Scientist: The target is the anti-sigma B factor antagonist from Streptomyces: MPSFDVHVSDLLERTVVTVTGELDFDTCPRVTRVTDAVHIRNRTLCLDLAGVPFLDASGLGLLQGLHRHTDAQGGLLLLSGLQAQPRRVLELTGTRTQFRVTTARLGTTAHLPPHHASP

The starting binder is this nanobody, numbered sequentially along its chain: QVQLQESGGGLVQAGGSLRLSCAASGYTSGIVQTGWYRQAPGKEREFVAAILVDDSTYYADSVKGRFTISRDNAKNTVYLQMNSLKPEDTAVYYCAASRLIRGPLIKYWGQGTQVTVSS

Structure prediction before any mutation:
Amino acid sequence: MPSFDVHVSDLLERTVVTVTGELDFDTCPRVTRVTDAVHIRNRTLCLDLAGVPFLDASGLGLLQGLHRHTDAQGGLLLLSGLQAQPRRVLELTGTRTQFRVTTARLGTTAHLPPHHASP
Amino acid sequence: QVQLQESGGGLVQAGGSLRLSCAASGYTSGIVQTGWYRQAPGKEREFVAAILVDDSTYYADSVKGRFTISRDNAKNTVYLQMNSLKPEDTAVYYCAASRLIRGPLIKYWGQGTQVTVSS
Repeated sequence: MPSFDVHVSDLLERTVVTVTGELDFDTCPRVTRVTDAVHIRNRTLCLDLAGVPFLDASGLGLLQGLHRHTDAQGGLLLLSGLQAQPRRVLELTGTRTQFRVTTARLGTTAHLPPHHASP
Repeated sequence: QVQLQESGGGLVQAGGSLRLSCAASGYTSGIVQTGWYRQAPGKEREFVAAILVDDSTYYADSVKGRFTISRDNAKNTVYLQMNSLKPEDTAVYYCAASRLIRGPLIKYWGQGTQVTVSS
């Protein structure tokens, strides 16, 4: 059974929160506890979802709440590694364009958007 | 208000098959995703399979190739065909549906049906 895991990698330009497992009612609070503790003021927060094969209504609510939270702090939320089911839920609910998504790019030379400070 | 009624659980020998049904009633327009979860004794509830409104299907790795999710829209019923059952599949199986009205998805749960696979 894959277990659920959330861990934080604090880099110079950004913080990466990596999630492994399904995002549902039982697991989303564990992510929120982590993301509430992360310093995101004027920084990029990358939520790495490459280990997330499934999300439901609670998972969508988590993503939308995190987007609002990072925006309020002058930060930027990036989603990476969206798998097929999570991506399709975003599309079917009309929320896909609300998020900045970095899908798997060939190689590692892709330039991520600059971190912008906003009041 | 959506009501979900599971049926089809029971006792089966390893290698056998069962078909679970989840009949939806009430205000069912706007359902985006219907799926099955299971909970074994002493474990967290885990995702098994989902079917989205566009008929795309998604499976947990542990059941891929053995379980098939399908939908009969005329009966408002979603099915889980479970083949090649193993003792590890023993659990209470829950149907869940996610419905979009005017914002967040709302999730509804059935009561659960017991599946027991004997060796």

Colleague: Every structure and every verdict on binding here comes from computation rather than measurement.

Scientist: Could mutating the binder's Lys107 to Tyr cost it some of its grip?

Colleague: Yes, the predicted grip loosens. Lys107, in CDR3, lies against the target's Asp56 and forms a salt bridge with it. The variant has no reliable pose, but neutral tyrosine cannot replace that charge pairing, which may explain the loss.

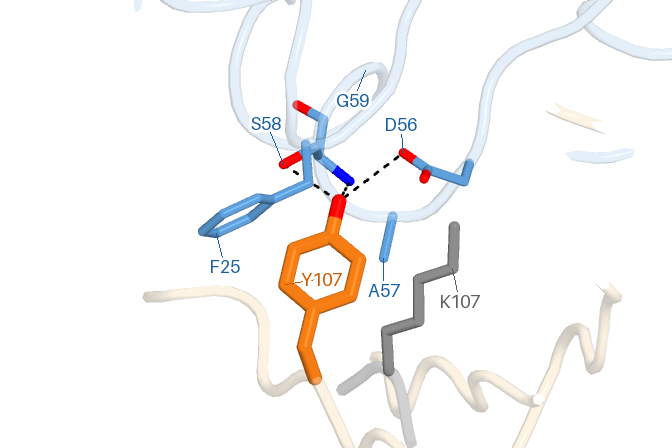
Lys107 to Tyr near the target's Asp56 and Ala57, with the old side chain gray, the new one orange and target residues blue. Here and below, any dashes link polar atoms that lie close in one sampled model; the text counts only contacts that most of the models share.

Scientist: Does Ser56 to Phe, in CDR2, reduce the binder's hold?

Colleague: Yes, the modelled hold is reduced. Serine only grazes the target's Arg88, and the variant's placement is uncertain, so the contacts offer little explanation.

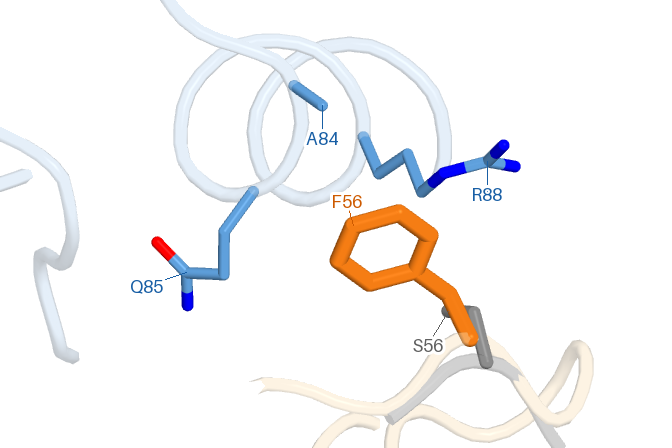
Ser56 to Phe near the target's Ala84, Gln85 and Arg88.

Scientist: Would you expect Gln33 to Thr, in CDR1, to destabilise the complex?

Colleague: Yes, I would expect a much less stable complex. Gln33 rests on the target's Phe54 and hydrogen bonds to its Gln85. No dependable pose emerges with threonine, which is probably too short to reach both.

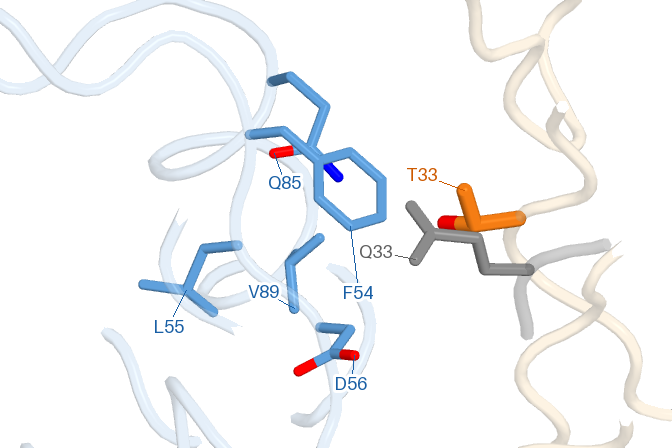
Gln33 to Thr near the target's Phe54, Leu55 and Gln85.

Scientist: Gain, loss or no change from Leu52 to Met, in CDR2?

Colleague: A predicted loss. Leu52 nestles against Arg88 and Leu92 on a target helix. Methionine is also hydrophobic, so leucine's shape may matter, although the new contacts are uncertain.

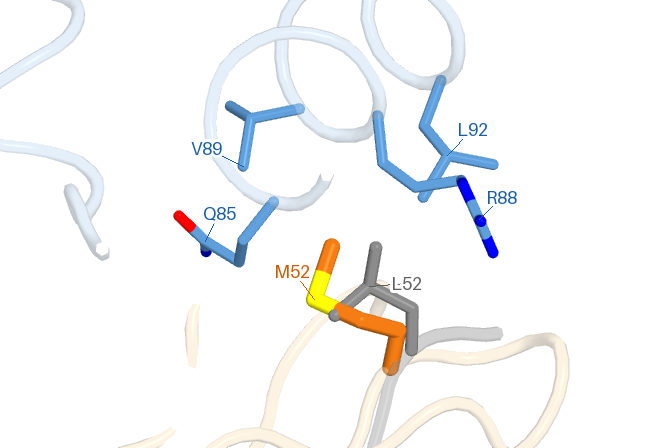
Leu52 to Met near the target's Arg88, Val89 and Leu92.

Scientist: Would Asp54 to Tyr, also in CDR2, tighten or loosen the grip?

Colleague: Loosen it greatly, by prediction. The binder's Asp54 forms a salt bridge with the target's Arg88. The variant cannot be placed with confidence, but removing the negative charge is a plausible cause.

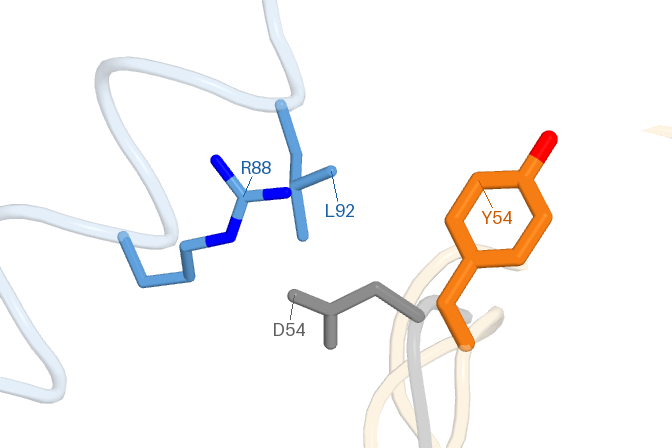
Asp54 to Tyr, laid onto the earlier design's pose, near the target's Arg88 and Leu92.

Scientist: Does the binder mutation Leu52 to Glu strengthen or weaken the complex?

Colleague: It sharply weakens the modelled complex, leaving no trustworthy pose. Glutamate might seem a partner for the target's Arg88, but it puts a charge where leucine meets the target's Leu92. That patch probably needs a nonpolar side chain.

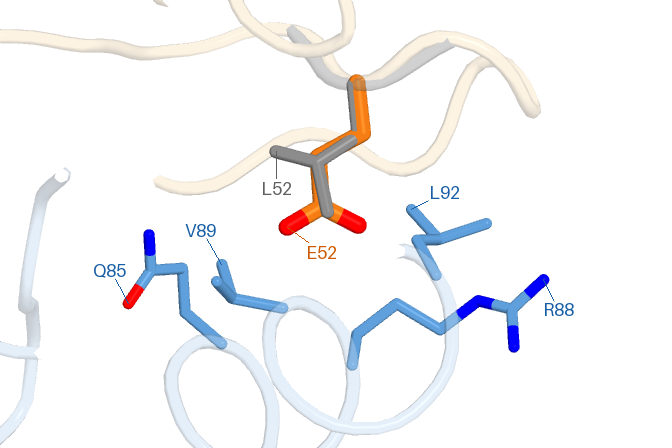
Leu52 to Glu, laid onto the earlier design's pose, near the target's Arg88 and Leu92.

Scientist: Could Leu52 to Ile cost the binder some grip?

Colleague: Yes, the predicted grip loosens a great deal. Isoleucine matches leucine in size but branches closer to the backbone, which may spoil the fit against the target's Arg88 and Leu92. Without a reliable pose, that remains an inference.

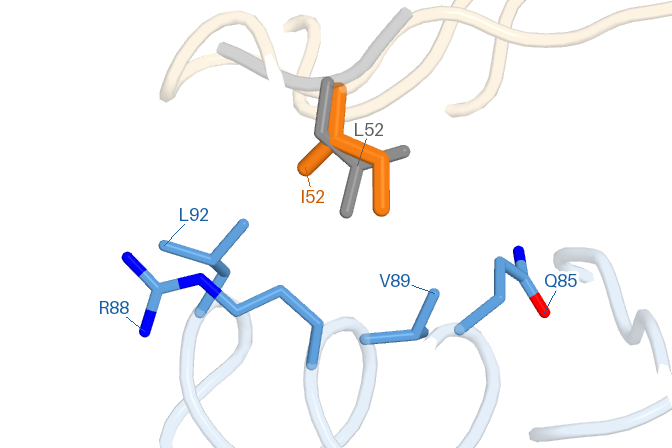
Leu52 to Ile near the target's Arg88, Val89 and Leu92.

Scientist: Does Asp54 to Trp reduce how well the binder holds on?

Colleague: Yes, the computed hold is much reduced, and the pose is unresolved. Like tyrosine, tryptophan puts a bulky neutral ring in place of the charge that pairs with the target's Arg88. The starting sequence remains the working design.

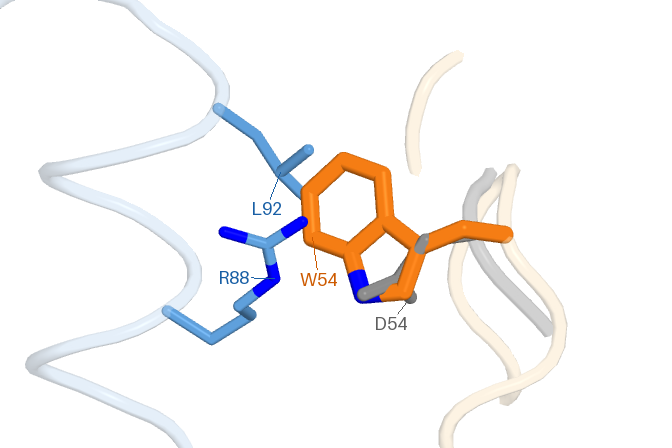
Asp54 to Trp, laid onto the earlier design's pose, near the target's Arg88 and Leu92.

Scientist: Would you expect Ser98 to Asp, in CDR3, to destabilise the complex?

Colleague: No, the complex is predicted to be far more stable, and Asp98 joins the working design. Serine only brushes the target's Asp56 and Ala57, whereas aspartate settles against Ala57. The closer fit may help, but it also brings a negative charge near Asp56, so these contacts don't fully explain so large a gain.

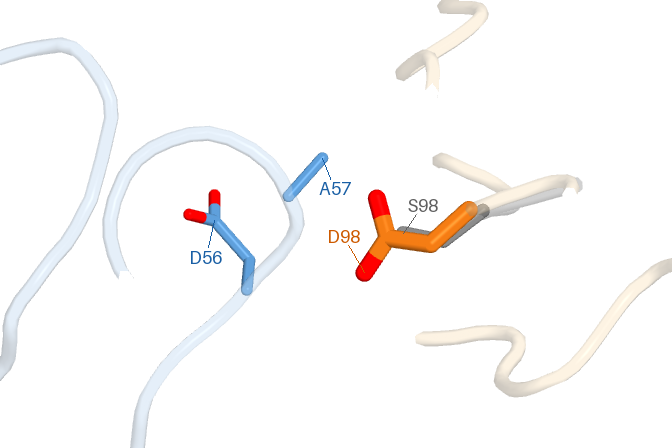
Ser98 to Asp near the target's Asp56 and Ala57.

Scientist: Gain, loss or no change from Gln33 to Phe in that working design?

Colleague: A large predicted loss. Gln33 touches the target's Phe54 and hydrogen bonds to its Gln85, and now to its Leu55 backbone too. Phenylalanine's side chain can form neither bond, and the binder adopts a different pose with the ring against the target's Thr93.

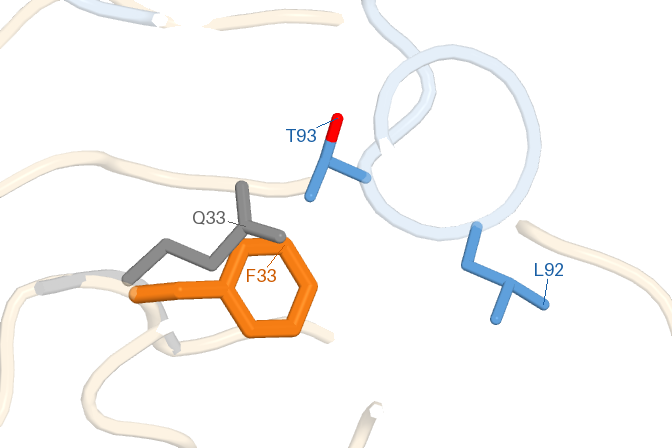
Gln33 to Phe, with the old binder laid onto the new pose, near the target's Leu92 and Thr93.

Scientist: Would Pro104 to Tyr, in CDR3, tighten or loosen the grip?

Colleague: Tighten it, in the prediction, so the working design now carries Tyr104 alongside Asp98. Proline makes no consistent contact, while tyrosine leans on the target's Gln64. The backbone of the binder's Gly103 also gains a hydrogen bond to Gln64, perhaps because removing proline lets the loop adjust.

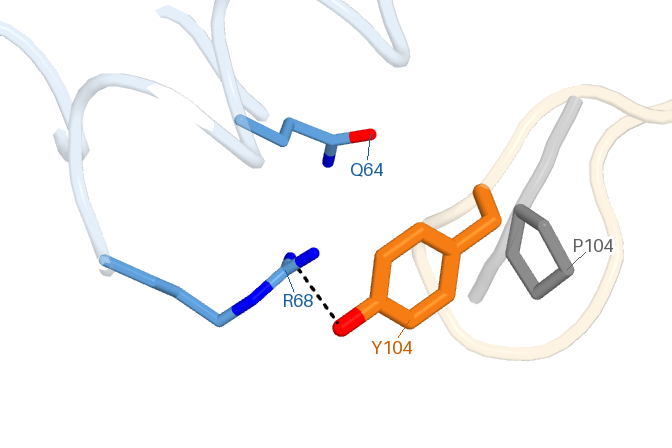
Pro104 to Tyr near the target's Gln64 and Arg68.

Scientist: Could the neighbouring mutation, Leu105 to Gly, cost the binder some grip?

Colleague: Yes, the modelled grip is far looser. Leu105 fits against the target's Ala57, Leu60 and Thr93, while glycine scarcely reaches Ala57. Other contacts form, including the binder's Leu100 with Leu60, but its Tyr104 and Asp54 lose their packing on the target's Gln64 and Arg88, respectively. Leu105 looks like a hydrophobic anchor.

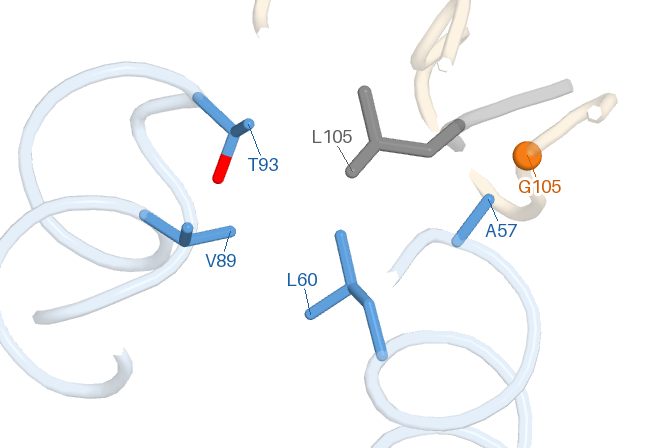
Leu105 to Gly near the target's Ala57, Leu60 and Thr93.

Scientist: Does Val53 to Leu, in CDR2, reduce the hold?

Colleague: No, the predicted hold is about the same, and the working design keeps valine. Valine rests on the target's Leu92, which leucine only skims. The binder's Asp54 also loses contact with Leu92, while its Ala50 gains contact with the target's Phe54, so the changes may offset each other.

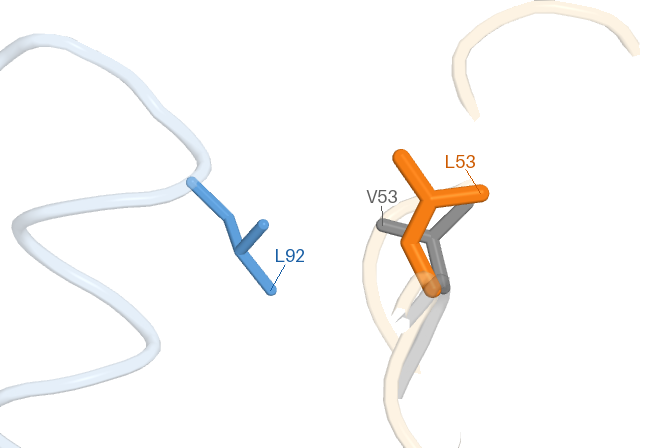
Val53 to Leu near the target's Leu92.

Scientist: Would you expect the binder mutation Asp98 to Asn to destabilise the complex?

Colleague: Yes, the computed complex is less stable. In the working design, Asp98 lies against the target's Asp56 and Ala57 and hydrogen bonds to the Ala57 backbone. Asparagine keeps both Ala57 interactions but loses the packing on Asp56. Charged aspartate may also accept that backbone bond more strongly, outweighing any repulsion.

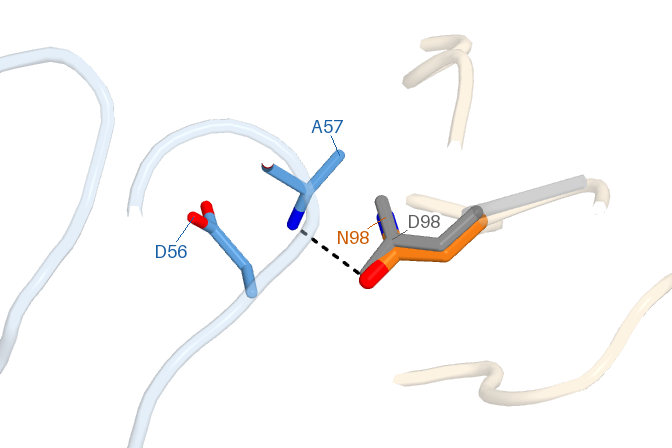
Asp98 to Asn near the target's Asp56 and Ala57.

Scientist: Gain, loss or no change from Asp55 to Gly, in CDR2?

Colleague: Essentially no predicted change. Neither residue keeps up any contact with the target, which probably explains the tolerance. Asp55 stays.

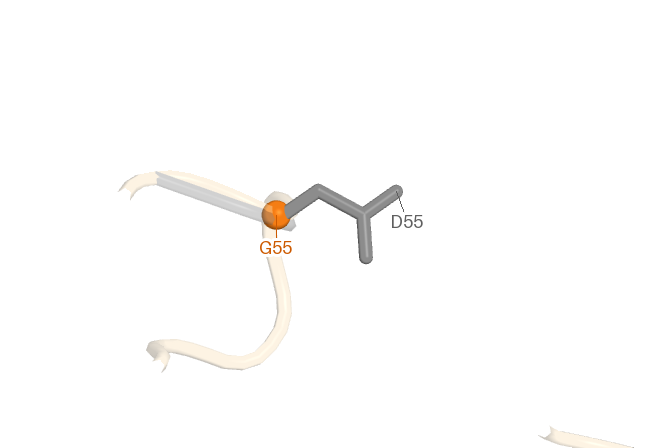
Asp55 to Gly, with no target residue close enough to be drawn.

Scientist: Would Tyr58 to Leu, in CDR2, tighten or loosen the grip?

Colleague: Loosen it, as modelled. Tyrosine covers the target's Ala84 and Gln85, whereas leucine meets its Phe54 and Gln85. The binder's Leu52 picks up Gln85, but its Gln33 and Asp54 lose their packing on the target's Phe54 and Leu92, respectively. The broad ring seems to seat this region better.

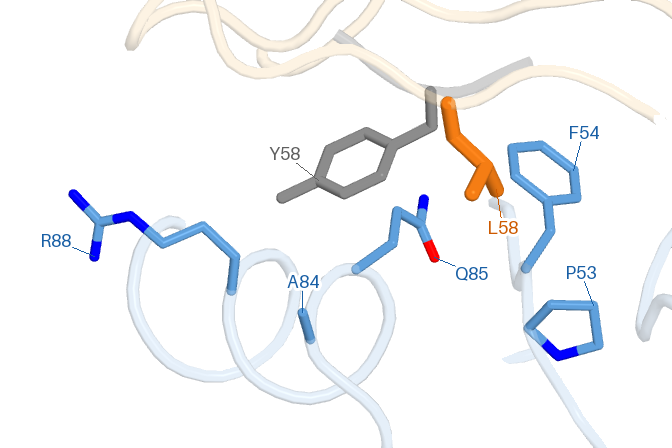
Tyr58 to Leu near the target's Phe54, Ala84 and Gln85.

Scientist: Does returning the binder's Asp98 to Ser strengthen or weaken the complex?

Colleague: It weakens the predicted complex greatly. Serine hardly reaches the target's Ala57, giving up aspartate's packing and backbone hydrogen bond. The binder's Gln33 also loses its bond to the target's Leu55 backbone, suggesting that Asp98 supports contacts beyond its own.

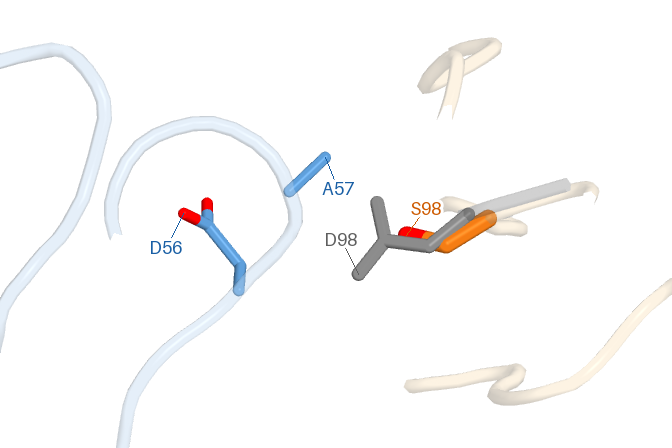
Asp98 to Ser near the target's Asp56 and Ala57.

Scientist: Could Tyr58 to Gln cost the binder some grip?

Colleague: Yes, the expected grip is much looser. There is no convincing pose to inspect, but flexible, polar glutamine probably makes a poor substitute for a flat ring against the target's Ala84 and Gln85.

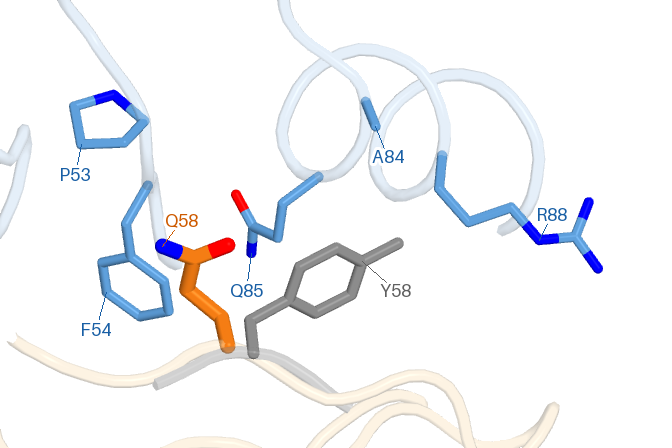
Tyr58 to Gln near the target's Phe54, Ala84 and Gln85.

Scientist: Does Gln33 to Ser reduce the binder's hold?

Colleague: Yes, the predicted hold is reduced in this trial. Glutamine reaches the target's Phe54, Leu55 backbone and Gln85, while serine, apparently too short, makes no lasting contact. The binder's Asp98 also stops packing against the target's Asp56.

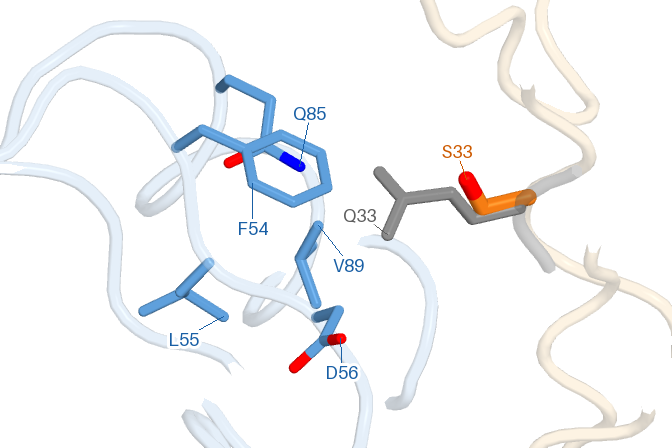
Gln33 to Ser near the target's Phe54, Leu55 and Gln85.

Scientist: Which design ranks best overall?

Colleague: The one carrying Ser98 to Asp and Pro104 to Tyr, which has a confidently modelled interface and is predicted to bind far better than the start: QVQLQESGGGLVQAGGSLRLSCAASGYTSGIVQTGWYRQAPGKEREFVAAILVDDSTYYADSVKGRFTISRDNAKNTVYLQMNSLKPEDTAVYYCAADRLIRGYLIKYWGQGTQVTVSS

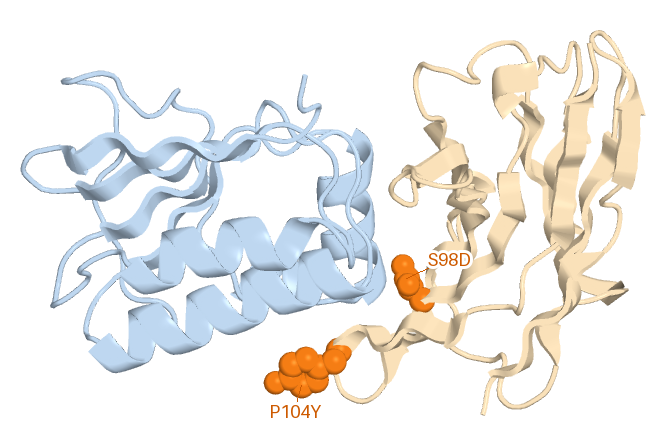
The whole final complex, with the target pale blue, the binder pale orange and the binder's Asp98 and Tyr104 as orange spheres.

Scientist: What does this target want from a binder?

Colleague: In CDR3, the predictions favor Asp98 bonded to the target's Ala57 backbone, Tyr104 against its Gln64, hydrophobic Leu105 on its Ala57, Leu60 and Thr93, and positive Lys107 beside its Asp56. In CDR1, they favor Gln33, with the reach and hydrogen bonding to span the target's Phe54, Leu55 and Gln85. In CDR2, they favor leucine's particular shape at 52 against the target's Arg88 and Leu92, negative Asp54 paired with that arginine, and aromatic Tyr58 over the target's Ala84 and Gln85.

They disfavor trading either salt bridge for a ring, shortening the binder's Gln33 or Leu105, replacing its Tyr58 ring, neutralising its Asp98, or putting phenylalanine at its positions 33 or 56. Binder positions 53 and 55 tolerate the mutations tried, but at 52 even close relatives of leucine weaken predicted binding.